Interviewer: The target is an archaeal protein containing a translation elongation factor IF5A C-terminal domain: MASASDLKKGSYFIHNNEPVRVIRKEVVVYGTHSHSKLKLFIQGLTEKGERNINLHHTDKVDIVEIIRKVGQVISKNDKVQIMDNVSYETLDANAPEEILNELNEGDLVTFVDFNGNVQIIDKRES

The starting binder is a nanobody, numbered sequentially along its chain: QVQLQESGGGSVQAGGSLRLSCVASGSIISNYDVDWYRQAPGKQRELVAGIDFLWIKNYGDFVKGRFTISRDNAKNTVYLQMDSLKPEDTAVYYCAALDVTDPSADEYYWGHGTQVTVSS

The two are predicted to dock like this:
């Protein structure tokens, strides 16, 4: 179990049941003593801007392990469906607009799975 | 190790536009979170924009919608489109990359920088 003091720029952790990325971390001193908190600037996968939260140095955090997987595009309707090339499971996936416009059925993709939130991050060249 | 080379800087009048490029070699840029920083003489280096390996983008407060970061993994390149440039945007612009495949990585790889000069 990690603590909030272990978070750094580029860390991903679960906040309110969603993965968020640490953009930057500031130590904020307050009161008449050297008591301090962590001010974290974070951004979720679906958020357009950053927001900040305050944590105690010792607060427990679930740091997310990033595991890259390979899948194959099955269909491209309102959502992209892929098949995980290892588990053969069919998954609904999100993709950045930049990738989505170039995807076709049968294309290989790299994706990550954040607790059921499946994100395509690259189109592979077979 | 990744090596980064910025280009696209130059001189432009206020209100003009420039597009900076950060080309990676020696590694695949898709394995990195990439930021643009800038530093004017006598000032501290400051974050301009970042784009992570998930394509999530963030911008410094001073950008106010004027700059757009993007990545083209096929070209191993990250771009910074700068519009509505102001004289206070004059600085050396650096790209910086953090390896996301190495959980022990805690230091940026830096490019050499490209000069942007905005005249009034």
């Amino acid at each position: 179990m990690a603590s909030a003091s272990d978070l750094k720029k580029g860390s991903y952790f679960i906040h309110n049941n969603e993965p968020v990325r640490v953009i930057r971390k500031e130590v904020v001193v307050y009161g008449t003593h050297s008591h301090s908190k962590l001010k974290l600037f974070i951004q979720g996968l679906t958020e357009k801007g950053e927001r900040n939260i305050n944590l105690h140095h010792t607060d427990k955090v679930d740091i997310v392990e990033i595991i890259r997987k390979v899948g194959q595009v099955i269909s491209k309707n309102d959502k992209v469906q892929i098949m995980d090339n290892v588990s053969y499971e069919t998954l609904d996936a999100n993709a950045p607009e930049e990738i989505l416009n170039e995807l076709n059925e049968g294309d290989l993709v790299t994706f990550v799975d954040f607790n059921g939130n499946v994100q395509i991050i690259d189109k592979r060249e077979s | 190790q990744v090596q980064l080379q910025e280009s696209g800087g130059g001189s432009v009048q206020a209100g003009g536009s420039l597009r900076l490029s950060c080309v990676a070699s020696g590694s695949i840029i898709s394995n990195y979170d990439v930021d643009w920083y800038r530093q004017a003489p006598g000032k501290q280096r400051e974050l301009v924009a970042g784009i992570d390996f998930l394509w999530i983008k963030n911008y410094g407060d001073f950008v106010k919608g004027r700059f757009t970061i993007s990545r083209d993994n096929a070209k191993n390149t990250v771009y910074l489109q700068m519009d509505s440039l102001k004289p206070e945007d004059t600085a050396v612009y650096y790209c910086a990359a953090l390896d996301v495949t190495d959980p022990s990585a805690d230091e940026y790889y830096w490019g050499h920088g490209t000069q942007v000069t905005v005249s009034s």

Where does it sit?

Designer: CDR2 lies across the target's strands around Tyr12, Arg21 and Phe114, while CDR1 and CDR3 reach its Lys8–Lys9 loop. All structures and binding outcomes here are computed, not measured.

Interviewer: I'll compare each mutant with the reference, the best design so far. Substituted residues are the binder's, their partners the target's. Evaluate Leu54Asp/Tyr108Phe. CDR2's Leu54 packs against Tyr12 and Phe114; CDR3's Tyr108 hydrogen-bonds to Lys9.

Designer: Predicted affinity falls sharply, and no reliable pose emerges. Putting a charge against aromatic rings or removing the hydroxyl could be responsible.

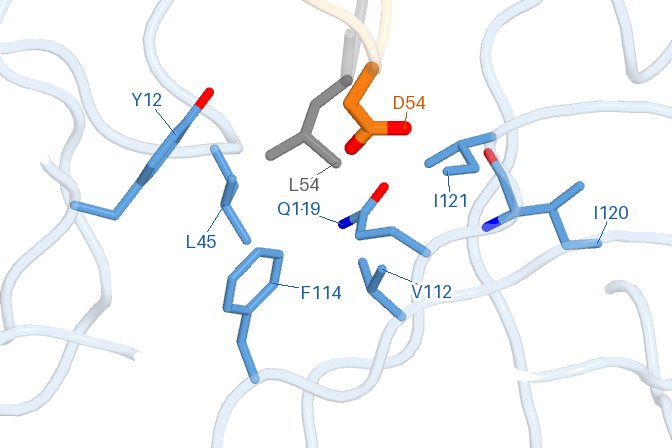
Leu54Asp overlaid on the reference pose near Tyr12 and Phe114, with the old side chain gray, the new orange and the target's residues blue. Only one of the repeated predictions is pictured each time, with dashes for its possible hydrogen bonds; the text goes by what most predictions agree on, which may be fewer bonds.

Interviewer: CDR2's Asn58 rests on Ile23, and the backbone of CDR3's Ala105 bonds to Lys8. True or false: Asn58Ala/Ala105Lys weakens binding.

Designer: True, as predicted. Ala58 only grazes Gln43, and Lys105 grazes Lys8. Lost packing or repulsion between lysines may explain it.

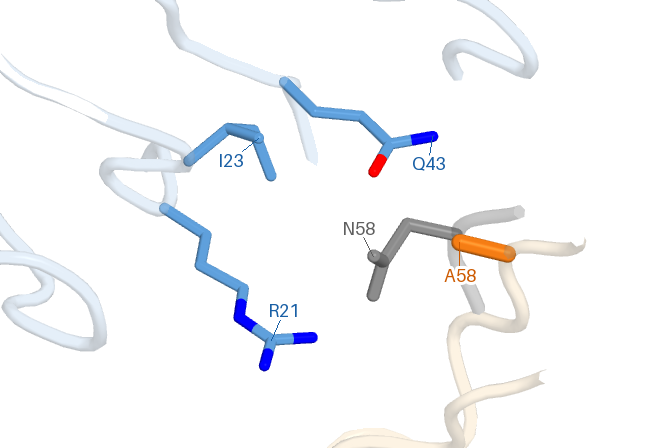
Asn58Ala beside Arg21, Ile23 and Gln43.

Interviewer: CDR2's Ile56 contacts Gln43 and Leu45, and Tyr108 bonds to Lys9. Would dropping Ile56Pro/Tyr108His mean missing a better binder?

Designer: No, predicted binding declines steeply, without a dependable pose. Proline may distort CDR2, though histidine could contribute too.

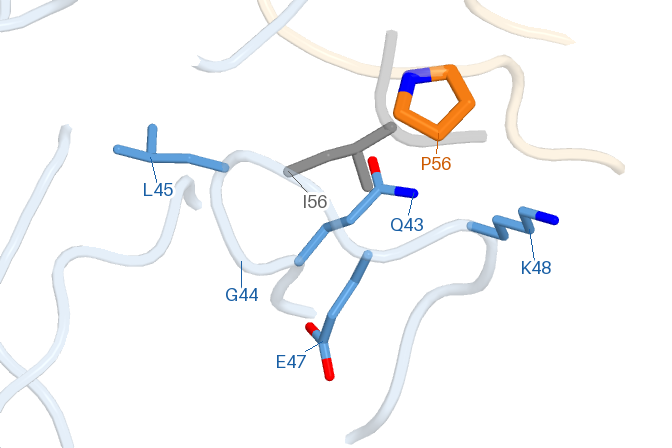
Ile56Pro near Gln43 and Leu45.

Interviewer: CDR1's Asp35 forms a salt bridge with Lys9; CDR3's Thr101 brushes Arg68. Would Asp35Phe/Thr101Arg bind any differently?

Designer: Yes, more weakly in the prediction, and the pose is uncertain. Removing an acid and adding a base probably suits these positive partners poorly.

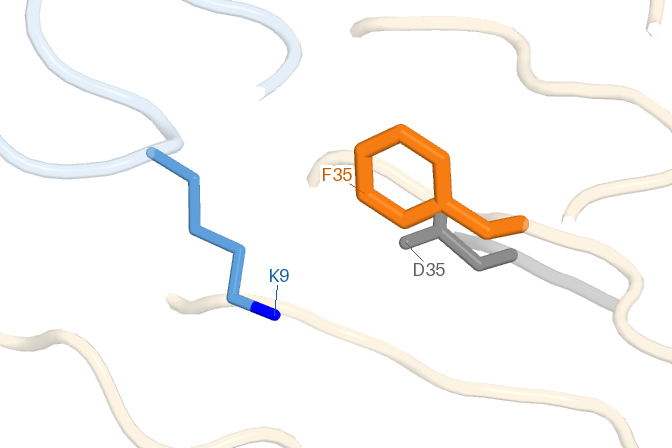
Asp35Phe beside Lys9.

Interviewer: CDR2's Asp52 hydrogen-bonds to Tyr12 and forms a salt bridge with Arg21. How's binding affected by Asp52Phe?

Designer: Very negatively, by the prediction, with no trustworthy pose. Phenylalanine can make neither bond, so the small acid appears to be an anchor.

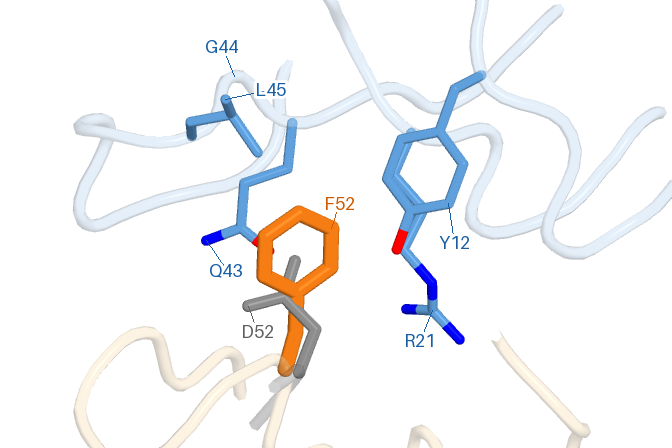
Asp52Phe near Tyr12 and Arg21.

Interviewer: Evaluate Asn58Thr, at the position resting on Ile23.

Designer: There's no discernible effect on predicted affinity. Threonine lightly touches Arg21, Ile23 and Gln43, apparently an even trade.

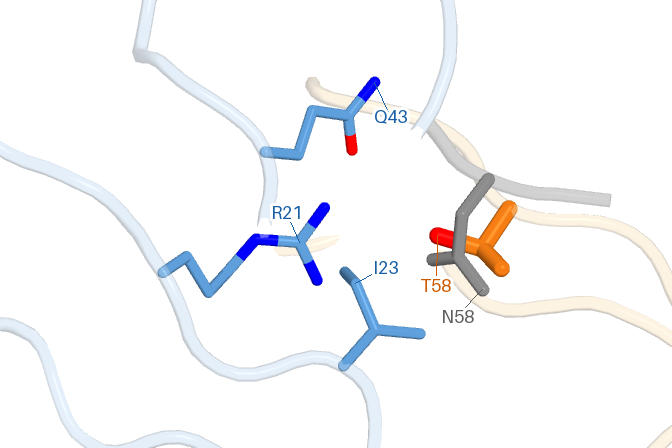
Asn58Thr among Arg21, Ile23 and Gln43.

Interviewer: In CDR2, Phe53 packs against Tyr12, Ile66 and Ile121; Lys57 pairs with Glu98 and bonds to Gln43 through its backbone. True or false: Phe53Tyr/Lys57Gly weakens binding.

Designer: True, it's predicted to bind far less well and has no convincing pose. The hydroxyl may be unwelcome among hydrophobic neighbours, or glycine may loosen the loop.

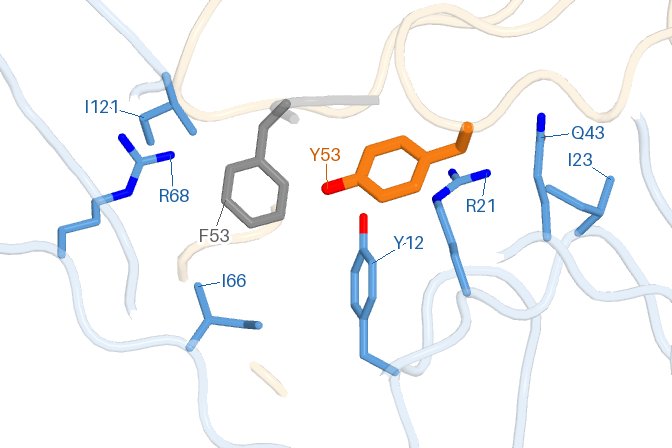
Phe53Tyr overlaid on the reference pose near Tyr12, Ile66 and Ile121.

Interviewer: CDR1's Ile29 makes no lasting contact. Would I miss a better binder by dropping Ile29Asn?

Designer: Yes, keep it; predicted binding improves, making this the reference. Asn29 merely brushes Asp122, but the binder's Ser30 gains packing on Ile121 and Asp122 and a backbone bond to Asp122. CDR1 seems to settle better, although CDR2 loses a little packing.

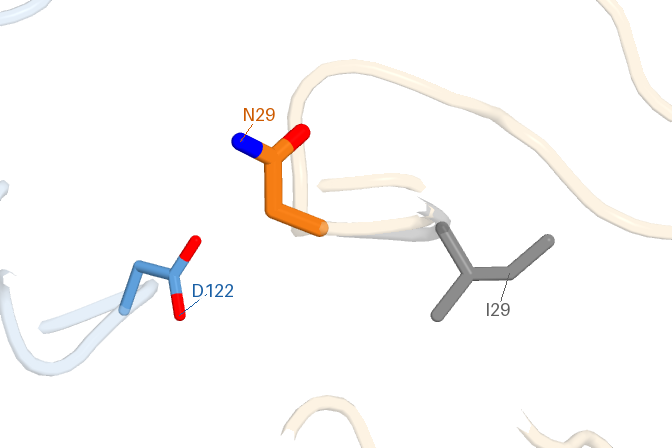
Ile29Asn near Asp122, with the old binder overlaid on the new pose.

Interviewer: Ser30's backbone now bonds to Arg68 and Asp122, and Leu54 still meets Tyr12 and Phe114. Would Ser30Lys/Leu54Tyr bind differently?

Designer: Yes, it's expected to bind more weakly. Lys30 forms a salt bridge with Asp122 but loses those backbone bonds. Tyr54 reaches Leu45 and Val112 but leaves Tyr12. The new contacts may not repay the old.

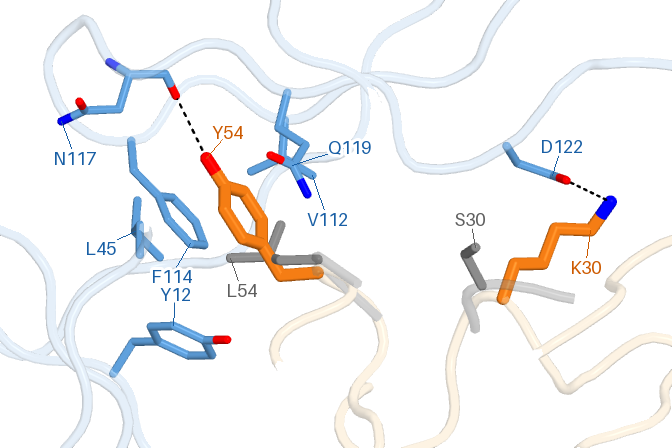
Ser30Lys/Leu54Tyr with Tyr12, Phe114 and Asp122.

Interviewer: CDR2's Trp55 covers Pro96, Glu98 and Ile99 and bonds to Ile121's backbone. Asn58 now also bonds to Arg21. How's binding affected by Trp55Tyr/Asn58Asp?

Designer: Negatively, in the model. Tyr55 keeps the packing but loses the hydrogen bond, while Asp58 gains a salt bridge with Arg21. The missing indole bond may matter, but either substitution could be responsible.

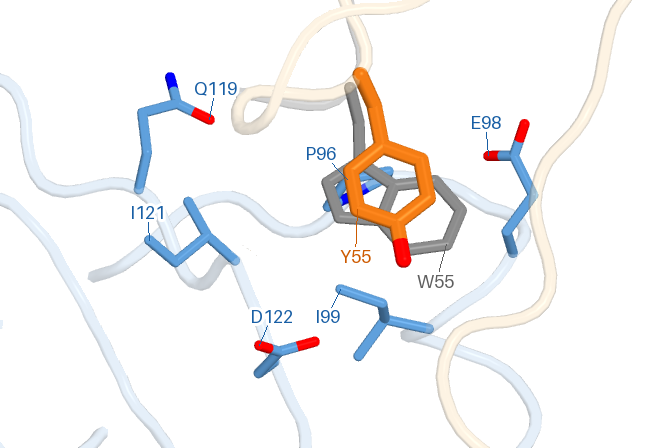
Trp55Tyr near Pro96, Glu98, Ile99 and Ile121.

Interviewer: Evaluate Asn58Thr/Tyr108Glu. The old residues contact Arg21 and Ile23, and Lys9, respectively.

Designer: Predicted affinity increases, and this becomes the reference. Thr58 hydrogen-bonds to Arg21 and Gln43 while packing on Ile23. Glu108 forms a salt bridge with Lys9, which also gains a bond from the binder's framework Tyr37. Threonine alone was neutral earlier, hinting at glutamate, but the background has changed.

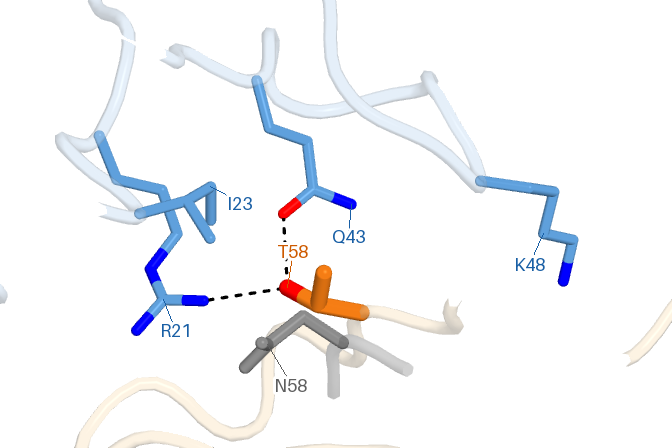
Asn58Thr with Arg21, Ile23 and Gln43.

Interviewer: Asn29 brushes Asp122, and Thr58 holds Arg21, Ile23 and Gln43. True or false: Asn29Ser/Thr58Asp weakens binding.

Designer: True, and the predicted loss is large. Ser29 has no stable contact, and Asp58 only skims Gln43. Backbone bonds from the binder's Ser30 to Asp122 and Lys57 to Gln43 disappear, suggesting both loops slip.

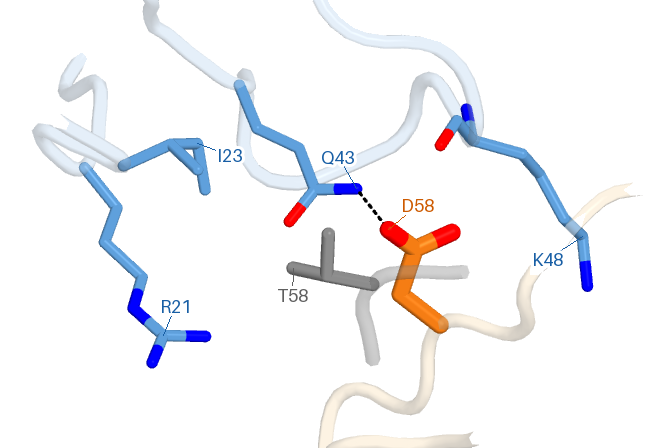
Thr58Asp near Arg21, Ile23 and Gln43.

Interviewer: Leu54 currently packs against Tyr12, Ile66 and Phe114. I'm tempted to drop Leu54Tyr on its own. Would I miss a better binder?

Designer: No, drop it; computed binding declines greatly. Tyrosine again trades Tyr12 for Leu45, Val112 and Gln119, and the binder's Ser30 loses its backbone bond to Asp122. The ring probably fits leucine's space poorly and shifts the binder.

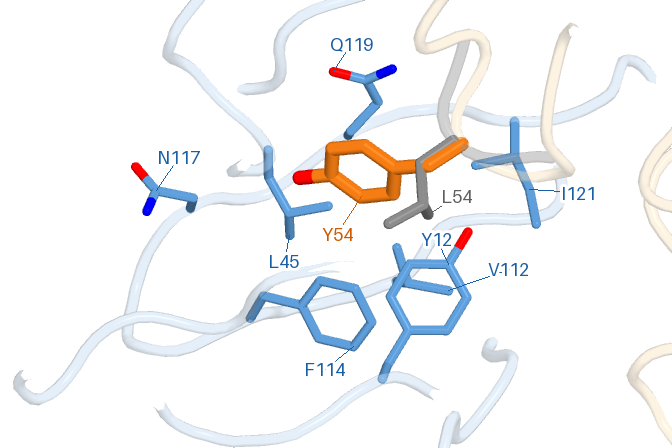
Leu54Tyr among Tyr12, Leu45, Val112 and Phe114.

Interviewer: Ser30 nestles against Ile121 and Asp122, bonding to Asp122 and Arg68. Would Ser30Arg bind differently?

Designer: Yes, more weakly, the prediction says. Arginine pairs with Asp122 and bonds to Lys123's backbone, but serine's backbone bonds vanish, along with some CDR2 packing. As with lysine, a long side chain seems to spoil a close fit.

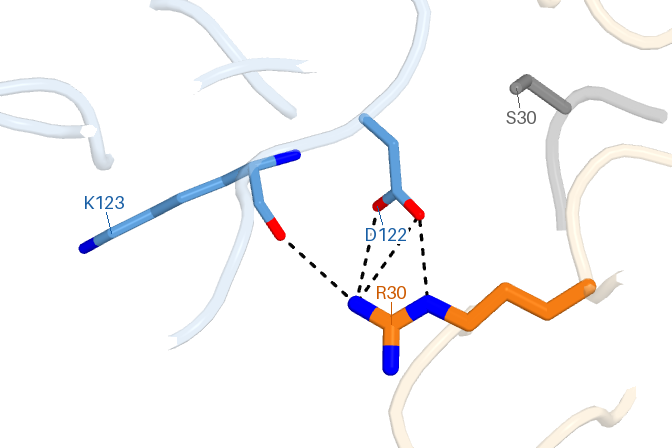
Ser30Arg near Asp122 and Lys123, with the old binder overlaid on the new pose.

Interviewer: CDR1's Asp33 forms a salt bridge with Arg21. How's binding affected by Asp33Asn?

Designer: Positively, according to the prediction, so this is the new reference. Asn33 just grazes Gly10 and Arg21, while the binder's Phe53 regains packing on Tyr12. The contacts don't fully explain the gain; perhaps Asp52 already satisfies Arg21's charge.

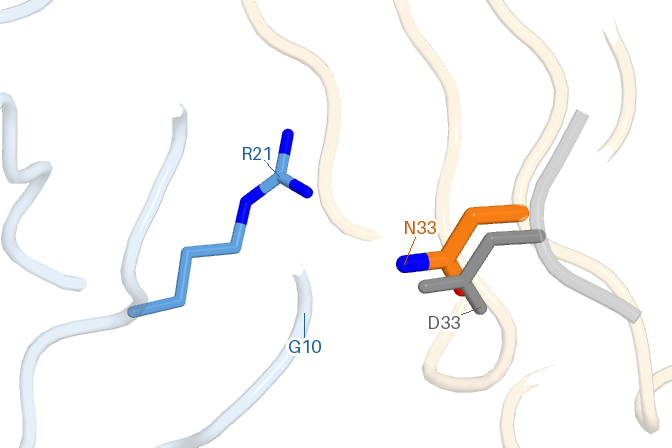
Asp33Asn beside Gly10 and Arg21.

Interviewer: Evaluate Ile56Leu/Pro103Leu. Ile56 now only skims Tyr12, Arg21 and Gln43; CDR3's Pro103 bonds to Lys8 through its backbone.

Designer: Predicted affinity increases, and both carry into the reference. Leu56 packs against Tyr12, Gln43 and Leu45, and Leu103 against Lys8, Gly10 and Ser11. Both plausibly fill space better, though their contributions can't be separated.

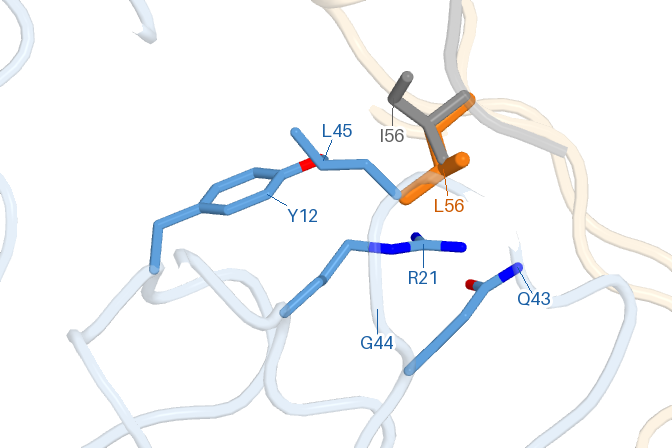
Ile56Leu with Tyr12, Gln43 and Leu45.

Interviewer: Lys57's backbone bonds to Gln43. True or false: Lys57Gln weakens binding.

Designer: False; it's predicted to bind about as well, so the reference stays. Glutamine keeps that bond, which needs no charged side chain.

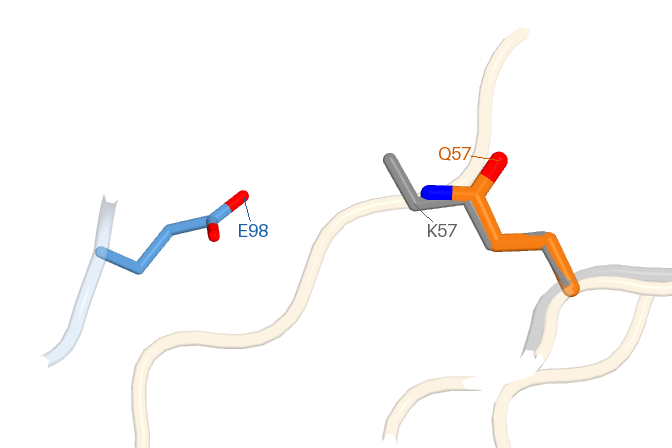
Lys57Gln near Glu98.

Interviewer: Asp52 still holds Tyr12 and Arg21, and CDR3's Val100 brushes Arg68. Would dropping Asp52Pro/Val100Tyr mean missing a better binder?

Designer: No, predicted binding falls steeply, leaving no credible pose. Losing the acid is the likely cause, as with phenylalanine, though Tyr100 may contribute.

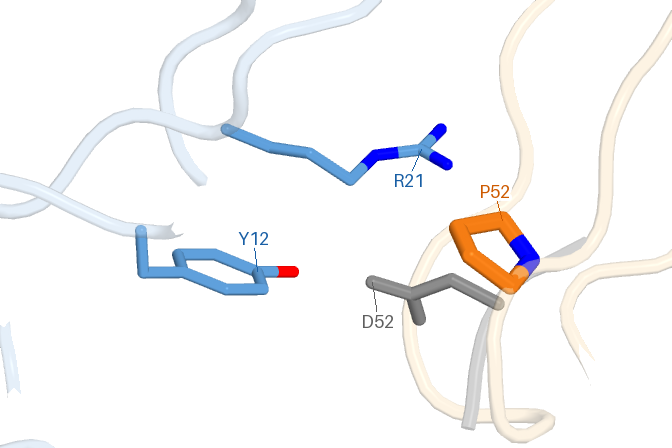
Asp52Pro overlaid on the reference pose near Tyr12 and Arg21.

Interviewer: Which design comes out best?

Designer: The one carrying Ile29Asn/Asp33Asn/Ile56Leu/Asn58Thr/Pro103Leu/Tyr108Glu. It has a confidently modelled interface and is predicted to bind far better than the start: QVQLQESGGGSVQAGGSLRLSCVASGSINSNYNVDWYRQAPGKQRELVAGIDFLWLKTYGDFVKGRFTISRDNAKNTVYLQMDSLKPEDTAVYYCAALDVTDLSADEEYWGHGTQVTVSS

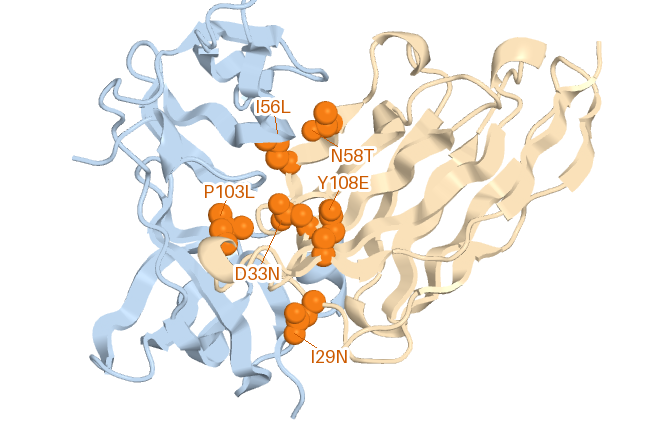
The final complex, target pale blue and binder pale orange, with substituted side chains as orange spheres.

Interviewer: So what does this target want from a binder?

Designer: The predictions favor a closely fitted CDR2. The binder's Asp52 supplies the acid for the target's Arg21 and Tyr12, while Phe53, Leu54, Trp55 and Leu56 cover the hydrophobic surface around the target's Tyr12, Leu45, Ile66, Ile99 and Phe114. Position 57 accepts lysine or glutamine, and a small, neutral, polar residue suits 58.

Elsewhere they favor asparagine at binder positions 29 and 33, and a small serine at 30 against the target's Asp122. The best design also sets Asp35 and Glu108 against the target's Lys9, with Leu103 packing nearby, though none was changed alone.

They argue against replacing Asp52, putting tyrosine at 54 or placing long basic residues at 30. Aspartate at 54 or 58 and proline at 56 look risky too, but appear only in double mutants. An extra salt bridge doesn't guarantee a predicted gain, especially when it costs backbone bonds or close packing.